Biochemist: The target is the response regulatory domain of the uncharacterized 76.5 kDa protein in the phbC 3' region of Thiocystis violacea: RVLYLGSDQGLMRDLTALVEPKSVQLVQLGSASALAQELRRLAPEVVILDAAAVSVEGGLAAFLGTLYGGEAFHPRAICIARAGSGEDRMEQRLAALRAGAASYLVPPISVKRLASRVLRMC

The starting design is a 70-residue minibinder: SDGKSIKELRAQLRLIMKEARRLDAKMDFFADRSEEKHERFEDAINSTFSIFIAVARRLNRAIAKALGLN

Backbone model:
């Protein structure tokens, strides 16, 4: 089971088509505030975090710190950078990985690559 | 100790970051030229940062030991 925190409907549709035939359920969340509750309910193995959907001070790194600081259950996190993040993407990548992310990907995102990463982590 | 000195660890971190910058330039170059190579270099930079983080933790431990904080 995999959670997608983001609003890209094309990505959600295409990723679902690639992973559901392999018995992986993909669930979309539009709000970071719902994630903690859904983690407990669904116990997903992987979460995909779109930086654009994480609107907290400190970005993905701060969100990951909060996410992993509270519960014993720690899904593997695949982070997707905001489009056009330019020169600060290396700083953002370091911060996300330091906070515990399993991977940090910069758009454009190949949905086939993303599906493959998800399936390897499950 | 069996760890590297603070000076050696700092030098190692600089070399790892130089490699990370080189990989980032490759990733950026291939972003609109080869999906396969973009992916390969992105995987490599993520791995290189994981090594950077591990060495940075060793440096922090070495500094704490040198200050007597154990």
């Amino acid at each position: 089971r995999v959670l997608y925190l983001g609003s890209d409907q094309g990505l959600m549709r295409d990723l679902t088509a690639l992973v559901e035939p392999k018995s992986v359920q993909l669930v979309q969340l539009g709000s970071a505030s719902a994630l903690a509750q859904e983690l407990r309910r669904l116990a997903p193995e992987v979460v995909i975090l779109d930086a654009a959907a994480v609107s907290v001070e400190g970005g993905l790194a701060a969100f990951l710190g909060t996410l992993y600081g509270g519960e014993a259950f720690h899904p593997r996190a695949i982070c997707i950078a905001r489009a056009g993040s330019g020169e600060d993407r290396m700083e953002q990548r370091l911060a996300a990985l330091r906070a515990g992310a399993a991977s940090y990907l910069v758009p454009p995102i190949s949905v086939k690559r993303l599906a493959s990463r998800v399936l390897r982590m499950c | 100790s069996d760890g590297k000195s603070i000076k050696e660890l700092r030098a190692q971190l600089r070399l790892i970051m130089k490699e990370a910058r080189r990989l980032d330039a490759k990733m950026d170059f291939f972003a609109d030229r080869s999906e396969e190579k973009h992916e390969r270099f992105e995987d490599a930079i993520n791995s290189t940062f994981s090594i950077f983080i591990a060495v940075a933790r060793r440096l922090n431990r070495a500094i704490a030991k040198a200050l007597g904080l154990n």

How does it sit?

Structural biologist: Two helices meet the target. On the first, Asp24 and Asp28 form salt bridges with the target's Arg89. On the second, Glu39, Glu42 and Asp43 pair with the target's Arg113, Arg93 and Arg117, respectively. Further along, Phe49, Phe52 and Ile53 cover a target patch that includes Met90, Leu94 and Leu97. All structures and effects here are computed predictions, and real binding may differ.

Biochemist: What happens on changing the binder's isoleucine 45 to valine? It rests against the target's Arg93.

Structural biologist: The predicted effect is neutral. Valine still reaches Arg93, so the extra carbon seems dispensable. The starting sequence remains our working design, the one each mutant is built on and compared with.

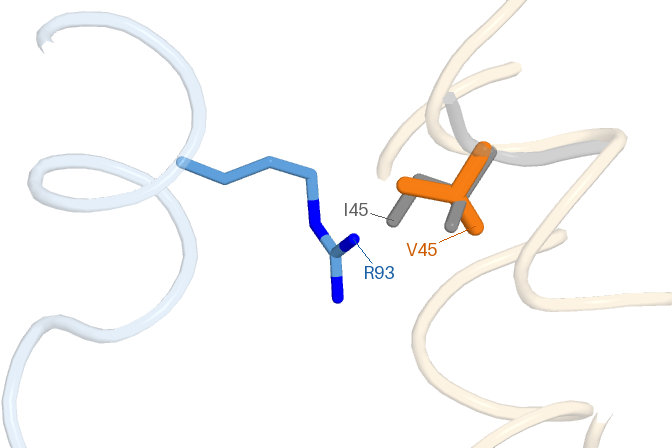
Isoleucine 45 to valine beside Arg93, with the old side chain gray, the new one orange and the target blue. Each close-up shows one of several predicted models, with close polar atoms joined by dashes; the description keeps to bonds found in a majority of the models.

Biochemist: The binder's Glu42 pairs with the target's Arg93, touches Leu105 and hydrogen-bonds to the Val106 backbone. What about glutamate 42 to phenylalanine?

Structural biologist: The predicted effect is strongly negative. The mutant has no reliable placement on the target, perhaps because an aromatic ring cannot supply either polar interaction.

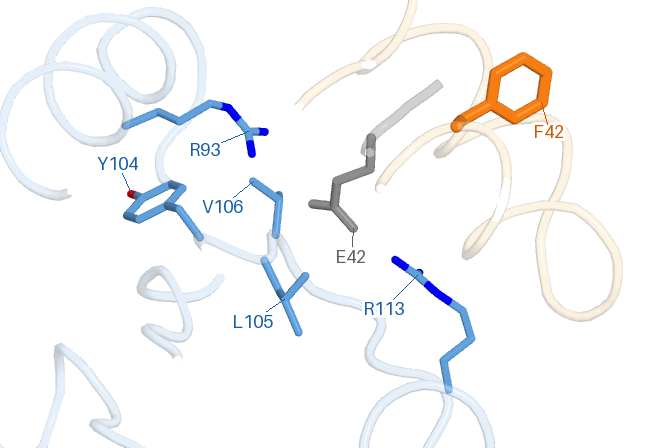
Glutamate 42 to phenylalanine, overlaid on the earlier pose, near the target's Arg93, Leu105 and Val106.

Biochemist: And glutamate 42 to methionine, a flexible chain among those same partners?

Structural biologist: Strongly negative in the prediction too, with the binding position uncertain. Flexibility apparently cannot make up for the missing polar group.

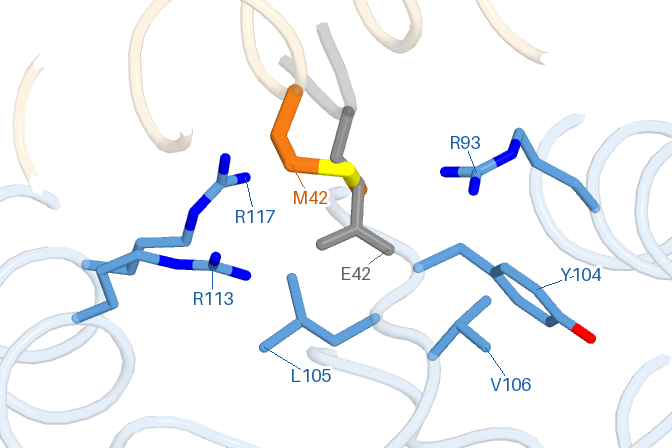
Glutamate 42 to methionine, with the target's Arg93, Leu105 and Val106.

Biochemist: The binder's Asp24 touches the target's Met90 as well as pairing with Arg89. What does aspartate 24 to isoleucine do?

Structural biologist: It has a large negative predicted effect, and no dependable arrangement of the complex emerges. Losing the charge that faces Arg89 is a plausible cause.

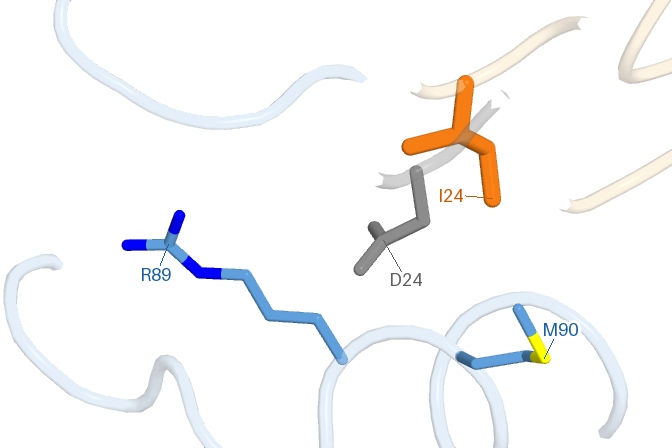
Aspartate 24 to isoleucine, beside the target's Arg89 and Met90.

Biochemist: Back at the residue linking the target's Arg93 and Val106, how does glutamate 42 to valine fare?

Structural biologist: The predicted effect is again strongly negative, and the binder cannot be placed with confidence. Three differently shaped nonpolar residues behave alike, which suggests that this site needs hydrogen bonding.

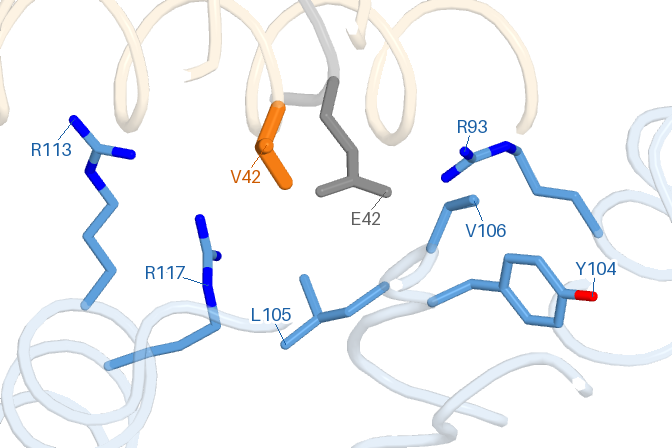
Glutamate 42 to valine, near the target's Arg93, Leu105 and Val106.

Biochemist: The binder's Ala56 makes no consistent contact with the target. What about alanine 56 to glutamate?

Structural biologist: The predicted effect is positive. Glu56 forms a salt bridge with the target's Arg98, probably extending the interface to a charge that alanine cannot reach. This replacement enters the working design.

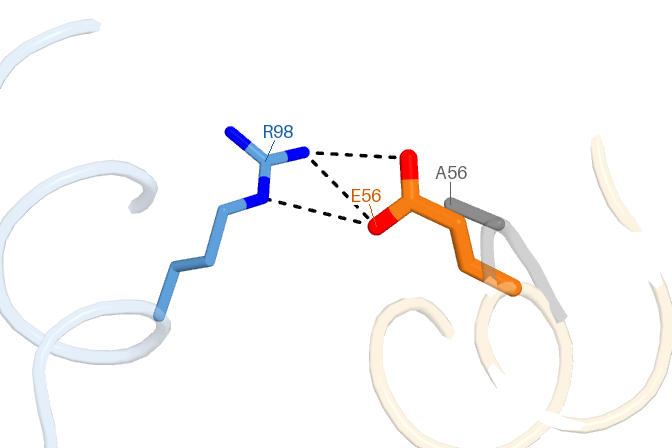
Alanine 56 to glutamate, beside the target's Arg98.

Biochemist: With Glu56 in place, what comes of isoleucine 45 to valine, at the contact with the target's Arg93?

Structural biologist: Essentially no predicted change. Valine keeps that contact in this background too, so either size seems adequate. Ile45 stays.

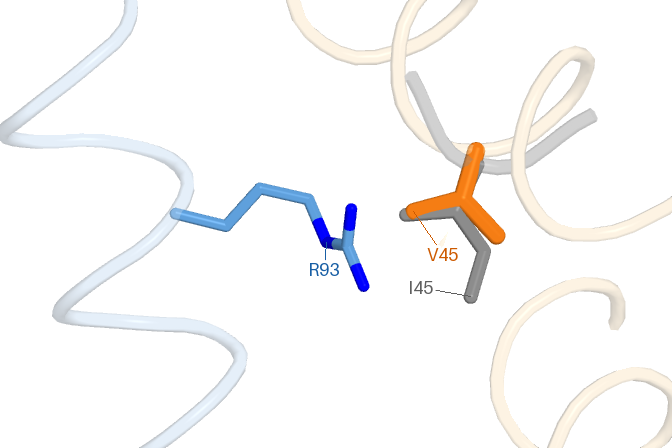
Isoleucine 45 to valine, next to the target's Arg93.

Biochemist: The binder's Phe52 lies against the target's Leu94. What follows from phenylalanine 52 to glutamine?

Structural biologist: The predicted effect is neutral. Glutamine also lies against Leu94, and elsewhere the binder's Glu39 gains a backbone hydrogen bond to the target's Arg113. The ring appears unnecessary, though the working design retains it.

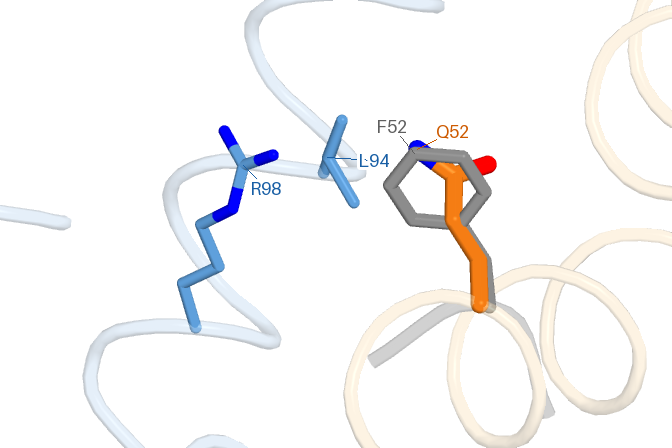
Phenylalanine 52 to glutamine, with the target's Leu94 and Arg98.

Biochemist: The binder's Ala20 only grazes the target's Met90. How about alanine 20 to leucine?

Structural biologist: The prediction is strongly negative. Leucine does settle against Met90, so the contacts alone do not explain the result. The extra bulk may disturb how the helices sit.

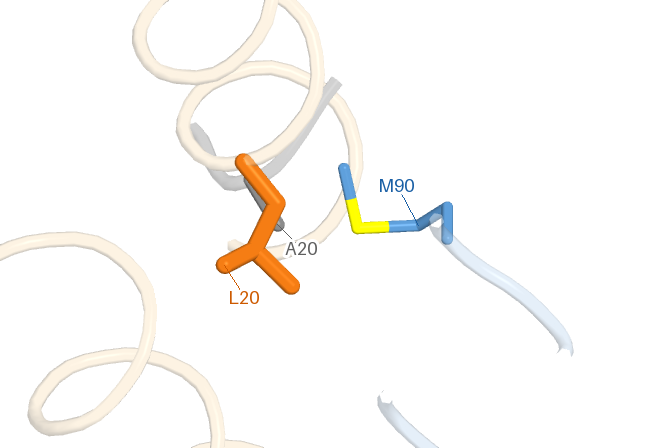
Alanine 20 to leucine, beside the target's Met90.

Biochemist: The binder's Phe49 nestles among the target's Met90, Arg93, Leu94 and Leu97. What about phenylalanine 49 to glutamate?

Structural biologist: A large negative effect is predicted, leaving no trustworthy picture of the complex. Despite the nearby arginine, burying a charge among mostly nonpolar side chains is probably too costly.

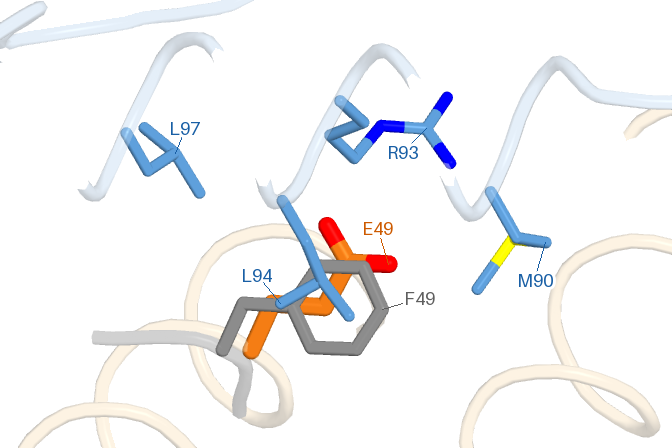
Phenylalanine 49 to glutamate, among the target's Met90, Arg93, Leu94 and Leu97.

Biochemist: The binder's Glu56 now pairs with the target's Arg98. What happens with glutamate 56 to arginine?

Structural biologist: The predicted effect is strongly negative. The salt bridge gives way to two positive charges close together, which likely repel. That fits the preference for glutamate over alanine here.

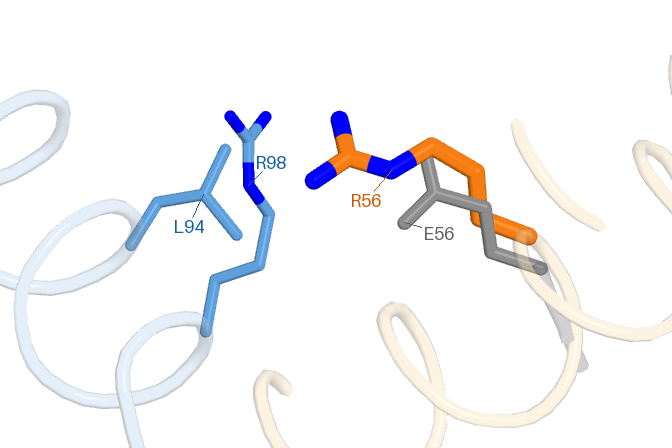
Glutamate 56 to arginine, near the target's Leu94 and Arg98.

Biochemist: And aspartate 43 to isoleucine, where the binder has a salt bridge with the target's Arg117?

Structural biologist: Its predicted effect is negative. Isoleucine hardly reaches Arg117, and so presumably offers little in exchange for the lost charge pair.

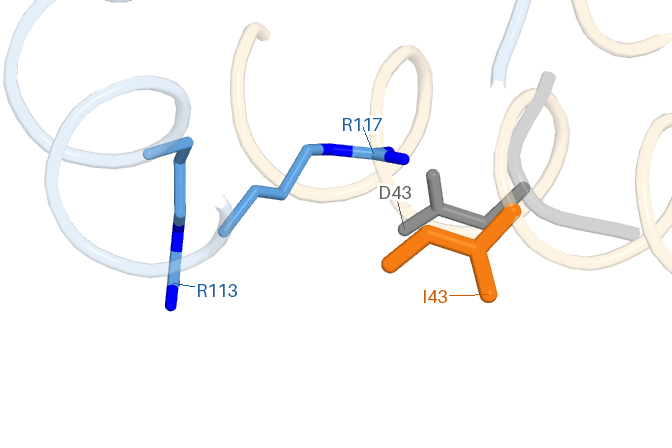
Aspartate 43 to isoleucine, with the target's Arg113 and Arg117.

Biochemist: Returning to the ring surrounded by the target's Met90, Arg93, Leu94 and Leu97, what does phenylalanine 49 to leucine do?

Structural biologist: Here the predicted effect is positive. Leucine keeps those partners, and the binder's Ala20 now rests against Met90. A smaller residue that is still hydrophobic may let the surfaces fit more closely. Leu49 joins Glu56 in the working design.

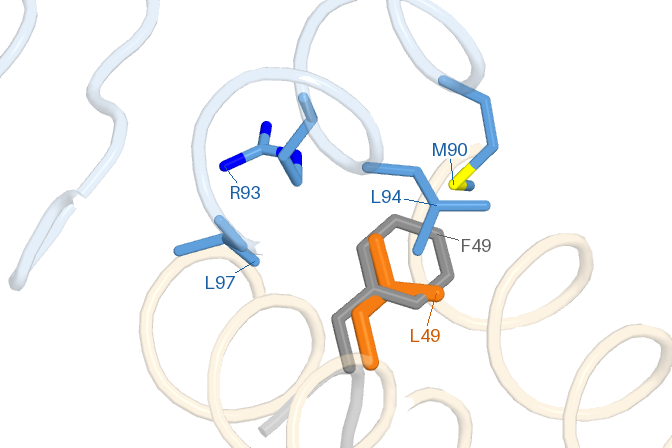
Phenylalanine 49 to leucine, among the target's Met90, Arg93, Leu94 and Leu97.

Biochemist: The binder's Glu35 touches and hydrogen-bonds to the target's Ser110. What about glutamate 35 to threonine?

Structural biologist: The prediction is about level. Threonine has no lasting target contact, and the binder's Ala20 loses its packing against Met90. The Ser110 interaction therefore seems to contribute little. Glu35 stays.

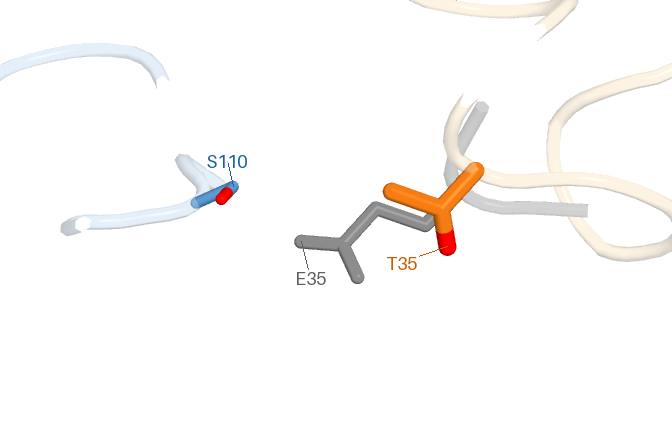
Glutamate 35 to threonine, beside the target's Ser110.

Biochemist: What of glutamate 42 to asparagine, at the junction of the target's Arg93, Leu105 and Val106?

Structural biologist: The predicted effect is positive. Asn42 hydrogen-bonds to Arg93 through both side chain and backbone, keeps the bond to the Val106 backbone, and lies against Leu105 and Val106. Elsewhere, the binder's Met27 and His38 pick up contacts with the target's Arg89 and Pro108, respectively, while Glu35 loses its hydrogen bond to Ser110. Taken with the nonpolar mutants, this suggests that the site needs hydrogen bonds more than charge, and that a shorter chain fits well. The working design takes Asn42.

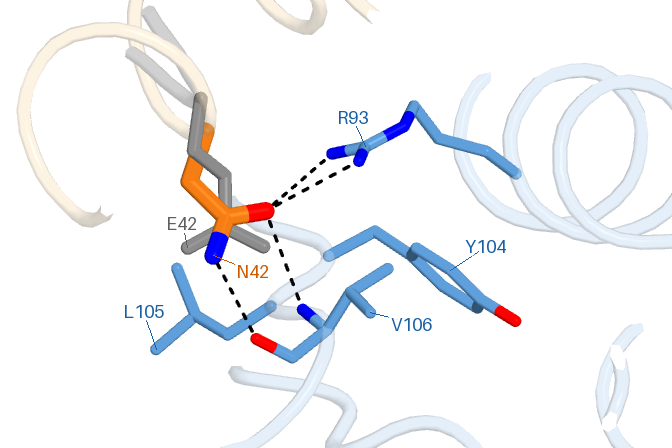
Glutamate 42 to asparagine, with the target's Arg93, Tyr104, Leu105 and Val106.

Biochemist: In this design, Glu39 lies along the target's Arg113 and forms salt bridges with it and Arg117. How does glutamate 39 to aspartate compare?

Structural biologist: No appreciable change is predicted. Aspartate preserves those interactions, although the binder's Glu36 loses contact with Arg113. Either chain length seems to serve, and Glu39 is retained.

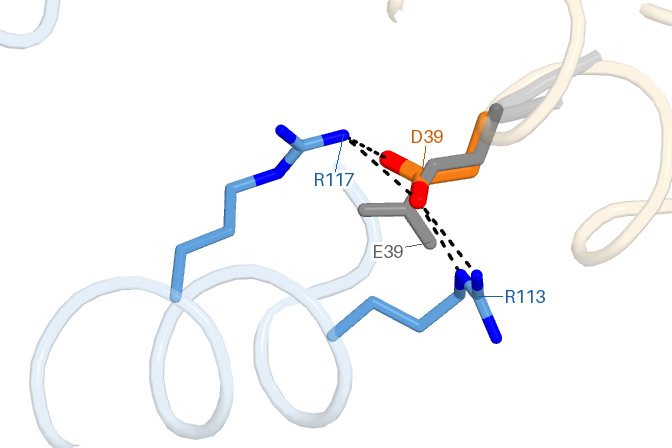
Glutamate 39 to aspartate, near the target's Arg113 and Arg117.

Biochemist: The binder's Ala31 just brushes the target's Pro108. What about alanine 31 to serine?

Structural biologist: The predicted effect is neutral. Serine makes equally scant contact, so its hydroxyl probably adds nothing at this edge. Alanine stays.

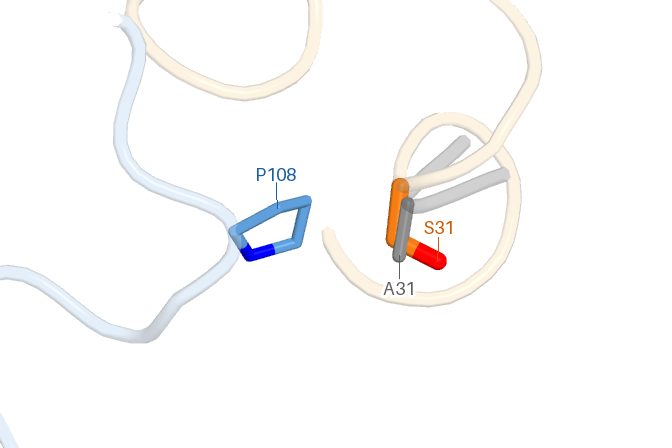
Alanine 31 to serine, beside the target's Pro108.

Biochemist: And glutamate 39 to tryptophan, where the binder pairs with the target's Arg113 and Arg117?

Structural biologist: That is predicted to be neutral as well. The salt bridges disappear, but the ring spreads across the target's Leu105, Arg113, Leu114 and Arg117. Broader packing may offset the lost charge pairs. The working design is unchanged.

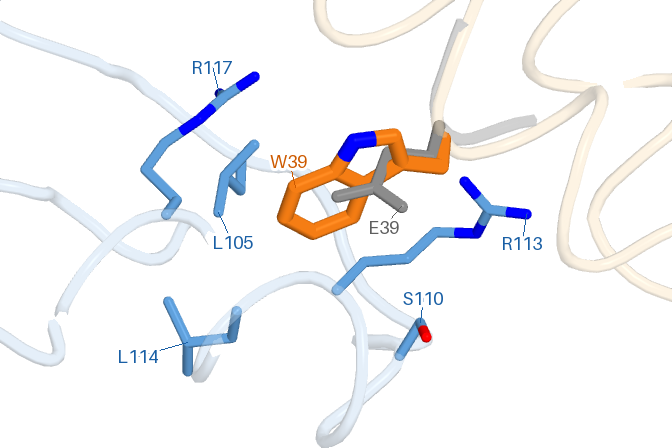
Glutamate 39 to tryptophan, with the target's Leu105, Arg113, Leu114 and Arg117.

Biochemist: Which design comes out best overall?

Structural biologist: The one combining alanine 56 to glutamate, phenylalanine 49 to leucine and glutamate 42 to asparagine. It is predicted to be far better than the start, with a confidently modelled interface. Its sequence is: SDGKSIKELRAQLRLIMKEARRLDAKMDFFADRSEEKHERFNDAINSTLSIFIAVERRLNRAIAKALGLN

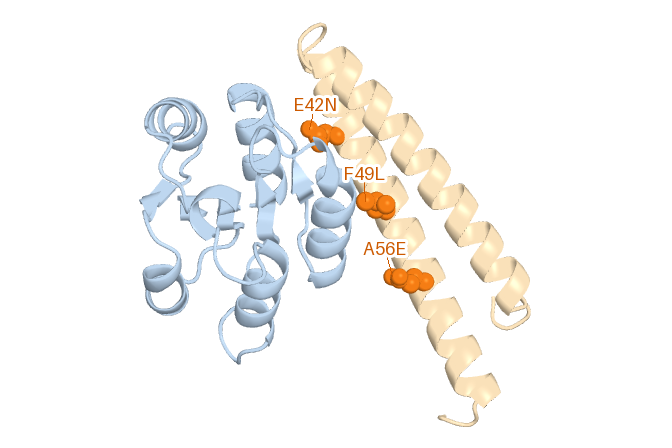
The whole final complex, with the target pale blue, the binder pale orange and the side chains that differ from the start as orange spheres.

Biochemist: So what does this target want from a binder?

Structural biologist: The predictions favor a hydrophobic contact patch with polar partners for the surrounding arginines. At binder position 49, leucine suits the target's Met90, Leu94 and Leu97 better than phenylalanine does. Position 42 calls for a side chain that hydrogen-bonds to the target's Arg93 and Val106 backbone, with asparagine the best of those tried. Acidic residues are favored at 24, 43 and 56, facing the target's Arg89, Arg117 and Arg98, respectively.

Binder positions 31, 35, 39, 45 and 52 tolerate the replacements tried, without gaining from them. The predictions argue against nonpolar residues at 42, isoleucine in place of the acids at 24 or 43, a buried acid at 49, a positive charge at 56, and the bulk of leucine at 20.